A tryptophan on one helix is the landmark of this site, with a leucine and a tyrosine close by and a polar loop alongside. It belongs to our target, a SufE family protein from Gammaproteobacteria, and our binder is a nanobody of 121 residues.

The target sequence, which may be one domain of the protein: MSNPANAPGNDCHPDIDQVQDQIVDEFSLFDDWLDRYQYIIDLGRKLEPLNDEQMRDEDLLPGCQSSVWLHASGNADLLEFKANSDAAIVSGLIYLLLRVYSGRSAREIIESEPRFVTELGLGQHLSATRANGLRAMLEAIQTHAREALRHERN

The starting nanobody: EVQLVESGGGLVQPGGSLRLSCAASGSLFDIDFKAWYRQAPGKGRELVAGIFPSGNTEYADSVKGRFTISRDNAKNTLYLQMNSLRPEDTAVYYCAFYEVNDDRLKIVDYWGQGTLVTVSS

Numbering runs sequentially along each chain, with no antibody scheme. Every structure and binding effect here is a computed estimate, and only experiments could confirm it.

That tryptophan is the target's W33, and the nanobody reaches its surroundings with all three CDR loops. Mutations are always in the nanobody, and each candidate is built on the running best and compared with it.

## Candidate 1: D32L, F52Y, Y98F

We begin with D32L, F52Y and Y98F, one mutation per CDR, and binding is predicted to be far worse. Originally, D32 lies against the target's Y37 and forms a salt bridge with its R130, F52 rests on its W33 and H125, and Y98 meets its L34. The mutant has no reliable bound structure, so we cannot tell which change matters.

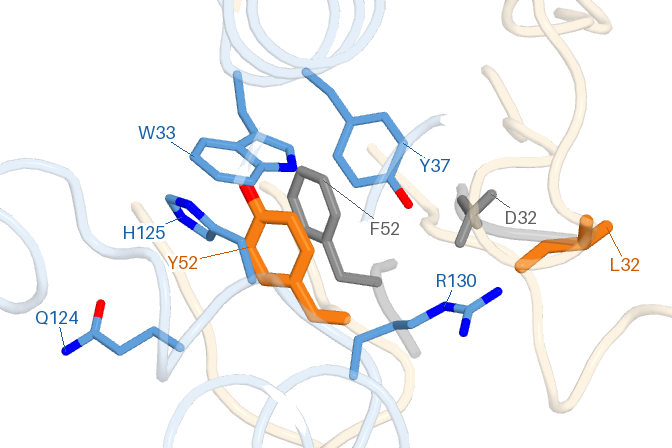
F52Y and D32L near target W33, Y37, H125 and R130, with old side chains gray, new ones orange and target residues blue. In every panel, a dashed line is a polar contact in that particular model; the text follows the consensus of the predictions, so the two can differ.

## Candidate 2: F52Y

F52Y alone is predicted to be neutral. Tyrosine keeps the ring against the target's W33 and H125, and the nanobody's V100 picks up a contact with the target's Y37. There seems to be room for the hydroxyl, but no clear reward. We keep the starting design.

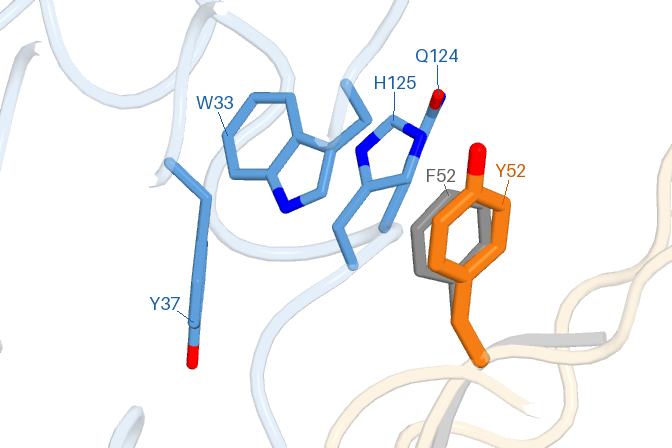
F52Y beside target W33, Y37 and H125.

## Candidate 3: P53G, S54V, L105V

With P53G, S54V and L105V, the modelled interaction gets much weaker. In CDR2, P53 normally sits against the target's S127, and S54 hydrogen-bonds to the backbone of its Q124. In CDR3, L105 leans on the target's R45. Glycine loosens a loop and valine has no hydroxyl to offer, but with no dependable model of the complex, these are only suspects.

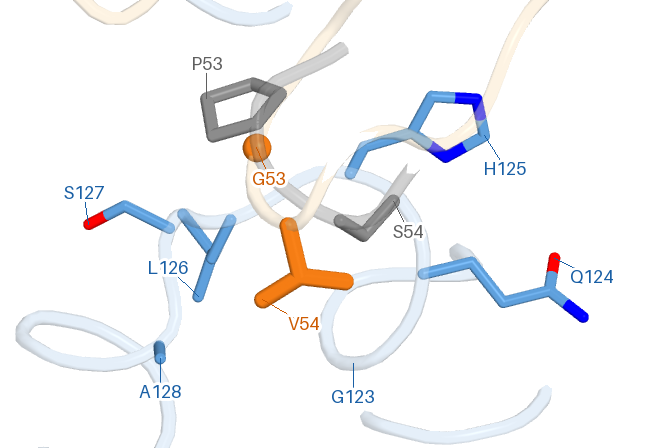
S54V and P53G along target residues G123 to A128.

## Candidate 4: D32L

D32L by itself is predicted to weaken binding greatly, and the nanobody finds no convincing placement. Leucine could in principle lie against the target's Y37, but it cannot replace aspartate's salt bridge to R130. Losing that charge pair plausibly hurts in this background.

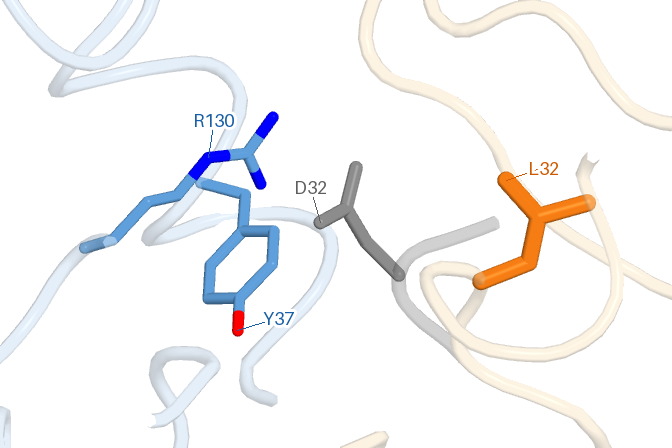
D32L overlaid on the earlier pose, with target Y37 and R130.

## Candidate 5: P53K

Next is P53K, which is far inferior by the score. A compact, rigid proline against the target's S127 becomes a long, charged lysine, and the binding geometry turns uncertain. Both replacements so far remove proline's constraint on the backbone, so CDR2 may depend on it for shape.

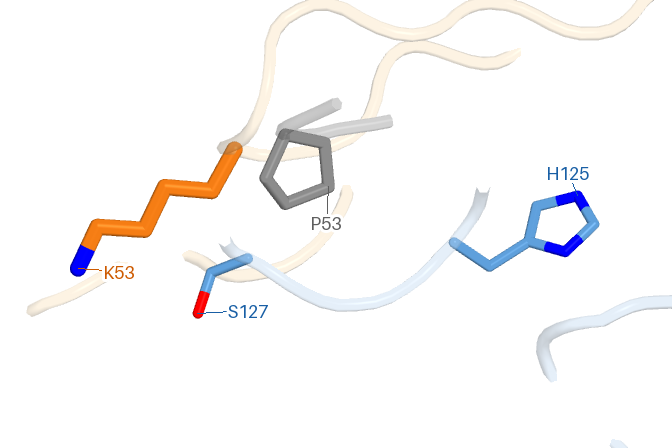
P53K near target H125 and S127.

## Candidate 6: D32Y, D102E, L105I

Combining D32Y, D102E and L105I is predicted to be strongly deleterious. The aspartate that pairs with the target's R130 goes again, and the leucine against its R45 changes shape. D102, which touches the target's A87 and hydrogen-bonds to the backbone of A88, grows by one carbon. No trustworthy complex emerges to separate these effects.

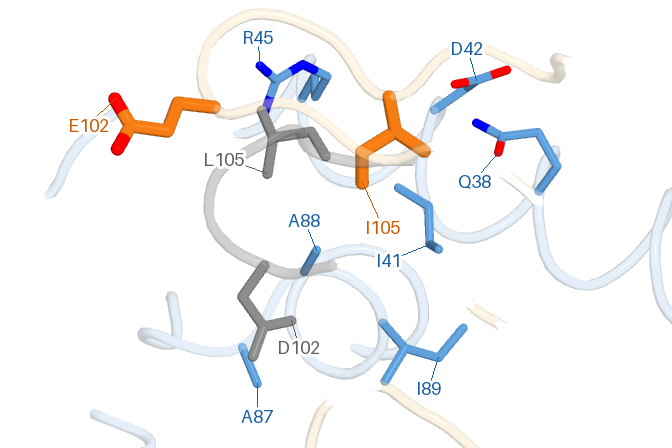
L105I and D102E near target Q38, R45, A87 and A88.

## Candidate 7: Y98F

Y98F on its own is predicted to strengthen binding. The ring in CDR3 still lies against the target's L34, and the nanobody's N56 now reaches the target's Q124. A leucine side chain offers a hydroxyl no partner, so a purely hydrophobic ring probably suits it better. This becomes the running best, and F98 is carried forward.

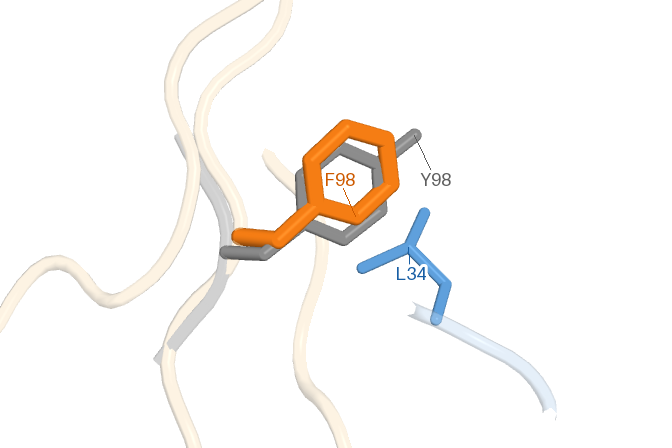
Y98F next to target L34.

## Candidate 8: F52Y

We return to F52Y, now with F98 present, and the score is essentially unchanged. In the running best, F52 touches the target's W33, Y37 and H125, while tyrosine keeps W33 and H125. Either ring appears acceptable, and the running best stays as it is.

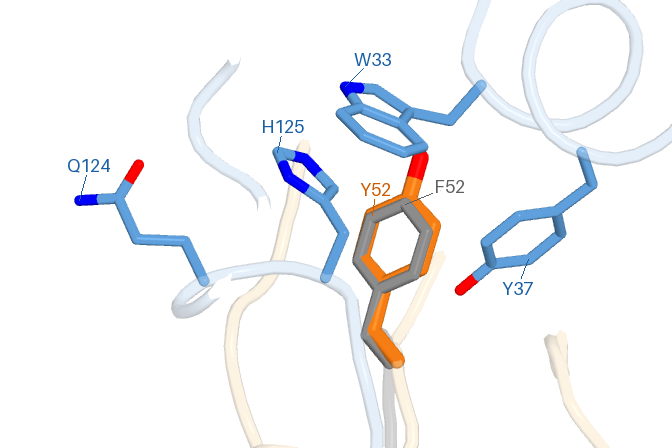
F52Y with target W33, Y37, Q124 and H125.

## Candidate 9: D32L, N56E, K106R

The candidate carrying D32L, N56E and K106R is predicted to bind far worse. It gives up the salt bridge from position 32 to the target's R130, puts a charge where N56 meets the target's Q124, and enlarges a lysine that only grazes its Q38 and I41. The complex is too uncertain to interpret, though D32L alone has already proved costly in the modelling.

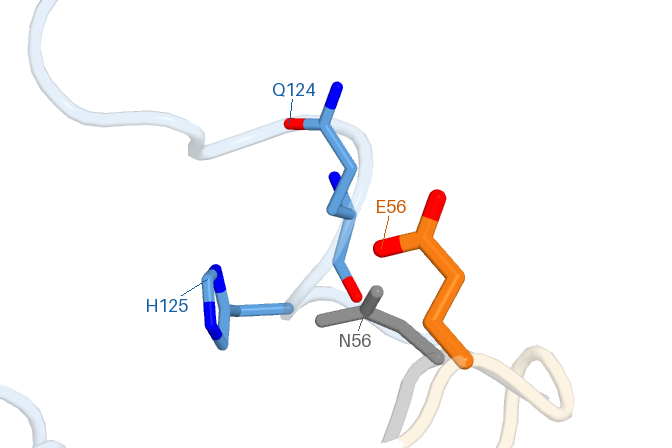
N56E overlaid on the earlier pose, near target Q124 and H125.

## Candidate 10: F52Y, E58R, I107R

F52Y, E58R and I107R together make the modelled interaction much weaker, with no credible docked arrangement. E58 merely brushes the target's W33, whereas I107 nestles against its L34, Y37 and Q38. Since F52Y is neutral alone, suspicion falls on the arginines, particularly the one that puts a charge on that largely hydrophobic patch.

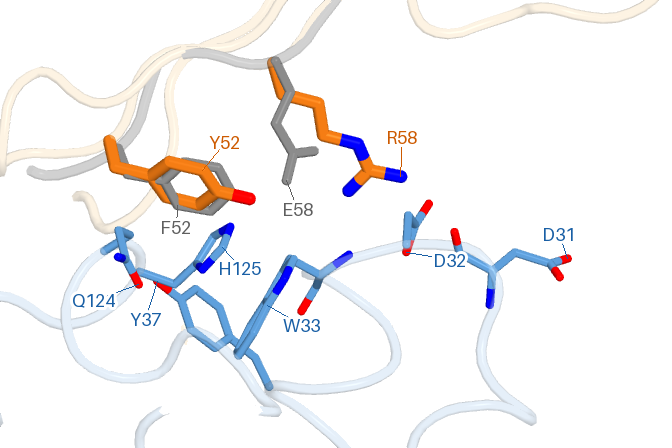
F52Y and E58R overlaid on the earlier pose, around target W33, Y37 and H125.

## Candidate 11: F98S

For F98S, the prediction is a large loss of binding. Serine is small and polar, and is unlikely to cover the target's L34 as the ring does. We have no reliable structure to inspect, but the order of phenylalanine, then tyrosine, then serine suggests a need for hydrophobic bulk.

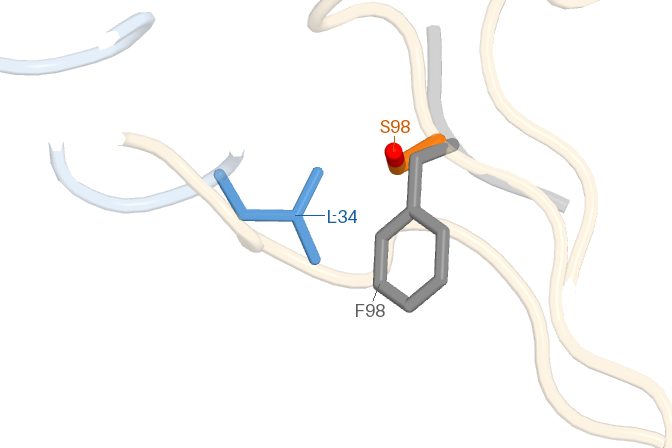
F98S overlaid on the earlier pose, beside target L34.

## Candidate 12: D32L, F52Y, D102E

Now we take D32L, F52Y and D102E, and binding is predicted to be far stronger. L32 lies against the target's Y37 and also reaches its I89, while the nanobody's D30 takes over the salt bridge to R130. Y52 touches the target's W33, Y37 and H125. E102 keeps the hydrogen bond to the backbone of the target's A88 and now fits against both A87 and A88.

Elsewhere, the nanobody's S54 gains contact with the target's H125. Its I107 loses the target's L34, and its K106 comes close to the like-charged R45, but these apparent costs are outweighed.

Notice that this sequence differs from candidate 1 only by D102E. In this combination, then, the longer acid makes the difference, perhaps by letting the nanobody settle where L32 gains hydrophobic contact and D30 serves R130. That does not show that D102E would help alone. All three mutations join F98 in the new running best.

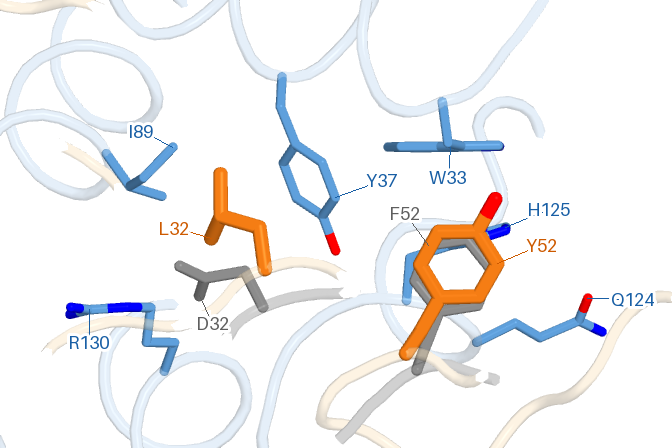
F52Y and D32L among target W33, Y37, I89, H125 and R130.

## Candidate 13: F33L, S54N, F98Y

Adding F33L, S54N and F98Y gives a candidate that is far inferior by the score. The nanobody's F33 and F98 both rest on the target's L34, so one change shrinks that cover and the other restores a hydroxyl disfavored earlier. S54N alters the contact with the target's Q124 and H125. Without a well-defined complex, we cannot divide the blame.

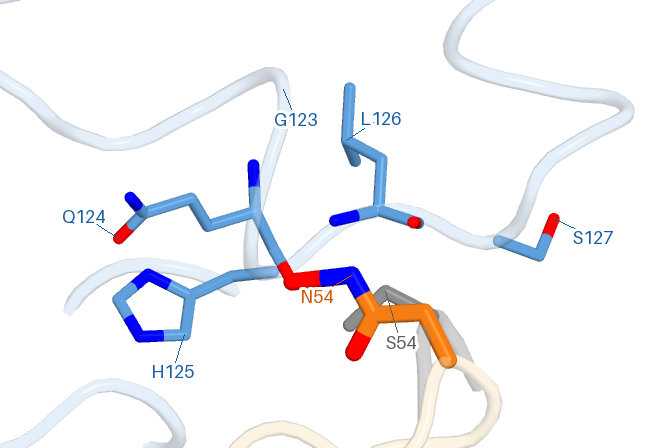
S54N beside target residues G123 to S127.

## Candidate 14: D30G, Y52V, S54F

D30G, Y52V and S54F are predicted to weaken binding severely, and the nanobody's placement is unresolved. Glycine removes the acid now paired with the target's R130, and valine removes the ring against its W33, Y37 and H125. Phenylalanine puts bulk where serine bonds to the backbone of the target's Q124. Any of these could contribute.

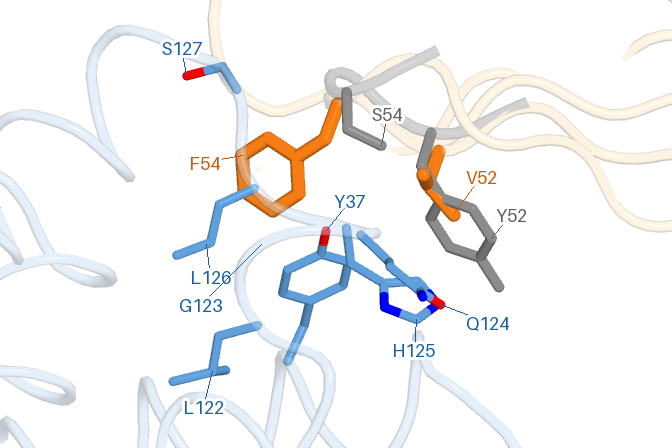
S54F and Y52V overlaid on the earlier pose, near target Y37, Q124 and H125.

## Candidate 15: S54N

Taken alone, S54N is predicted to bind much worse. Asparagine hydrogen-bonds to the target's backbone at G123 as well as Q124, which sounds attractive. But it loses serine's contact with H125, and the nanobody's Y52 comes away from the target's Y37. Even moving K106 away from the target's R45 does not compensate. The larger side chain may displace CDR2 at a cost that the added bonding cannot repay.

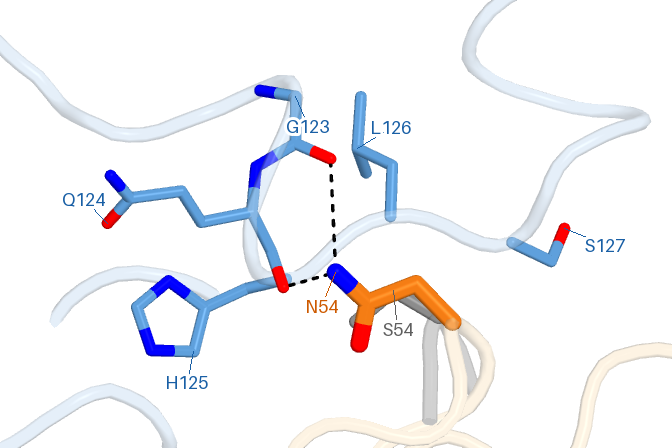
S54N with target G123, Q124 and H125.

## Candidate 16: L32S, Y52N, I107V

With L32S, Y52N and I107V, predicted binding falls sharply. All three original side chains touch the target's Y37, with L32 also reaching its I89, Y52 its W33 and H125, and I107 its Q38 and I41. Each replacement is smaller, and two are polar. Lost hydrophobic packing is a reasonable guess, although no secure model is available to check it.

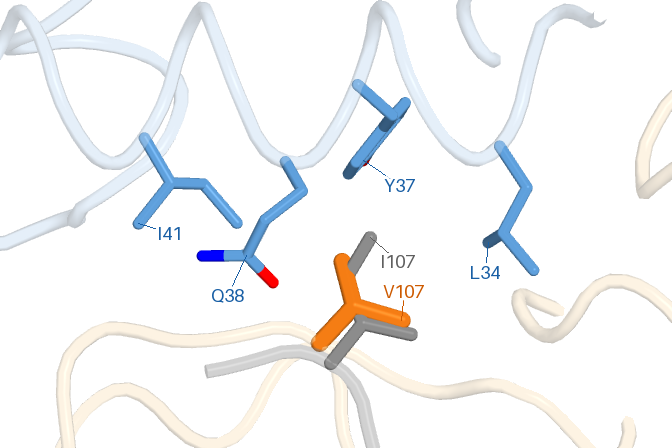
I107V near target L34, Y37, Q38 and I41.

## Candidate 17: S54T

S54T adds just a methyl group, and is predicted to be strongly deleterious. Threonine keeps the hydrogen bond to the backbone of the target's Q124 and the contacts with Q124 and H125. Farther off, the nanobody's Y52 loses the target's Y37, and I107 trades the target's I41 for L34. These shifts hardly explain so large a drop, but as with asparagine, extra bulk here seems to disturb the fit at position 52.

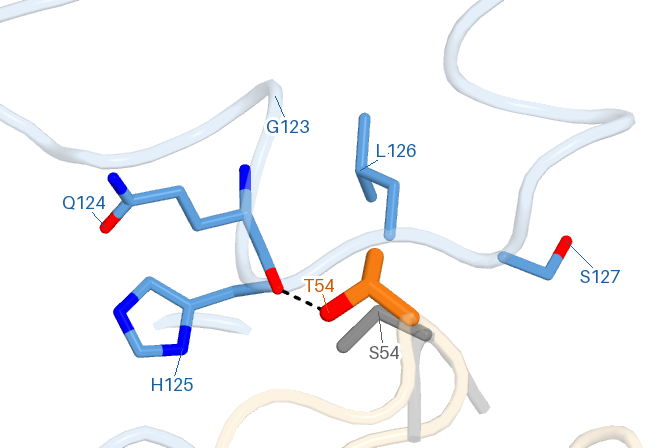
S54T with target Q124, H125 and their loop neighbors.

## What the target wants

The best design overall is candidate 12, carrying D32L, F52Y, Y98F and D102E. It has a confidently modelled interface and is predicted to bind far better than the start.

Its sequence: EVQLVESGGGLVQPGGSLRLSCAASGSLFDILFKAWYRQAPGKGRELVAGIYPSGNTEYADSVKGRFTISRDNAKNTLYLQMNSLRPEDTAVYYCAFFEVNEDRLKIVDYWGQGTLVTVSS

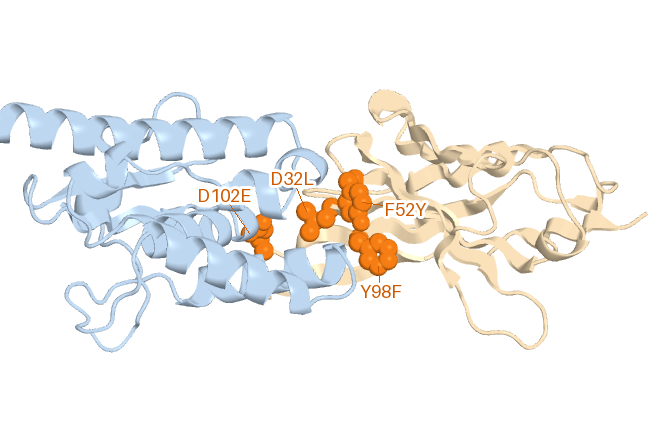
The final complex, with the target pale blue, the nanobody pale orange and side chains that differ from the start as orange spheres.

The predictions favor hydrophobic cover for the target's helical face. Its L34 takes the nanobody's F33 and F98, with phenylalanine preferred at 98. Its W33, Y37 and H125 take an aromatic ring at 52, where phenylalanine and tyrosine are about equal when compared directly. The nanobody's L32, V100 and I107 cover the target's Y37, I41 and I89, and L105 rests on R45, though V100 is never varied and 105 and 107 change only in combinations.

Around that core, the models favor an acid for the target's R130, supplied here by D30, and glutamate at 102 bonding to the backbone of the target's A88. Leucine at 32 is favored only in the combination that includes E102. Against the target's loop from Q124 to S127, they favor proline at 53 and a small serine at 54, with N56 also bonding to the backbone of Q124.

They argue against enlarging position 54, even for more hydrogen bonding, against lysine at 53 and against a small polar residue at 98. Less certainly, they discourage shrinking or charging the side chains around the target's Y37, and leaving its R130 without an acidic partner.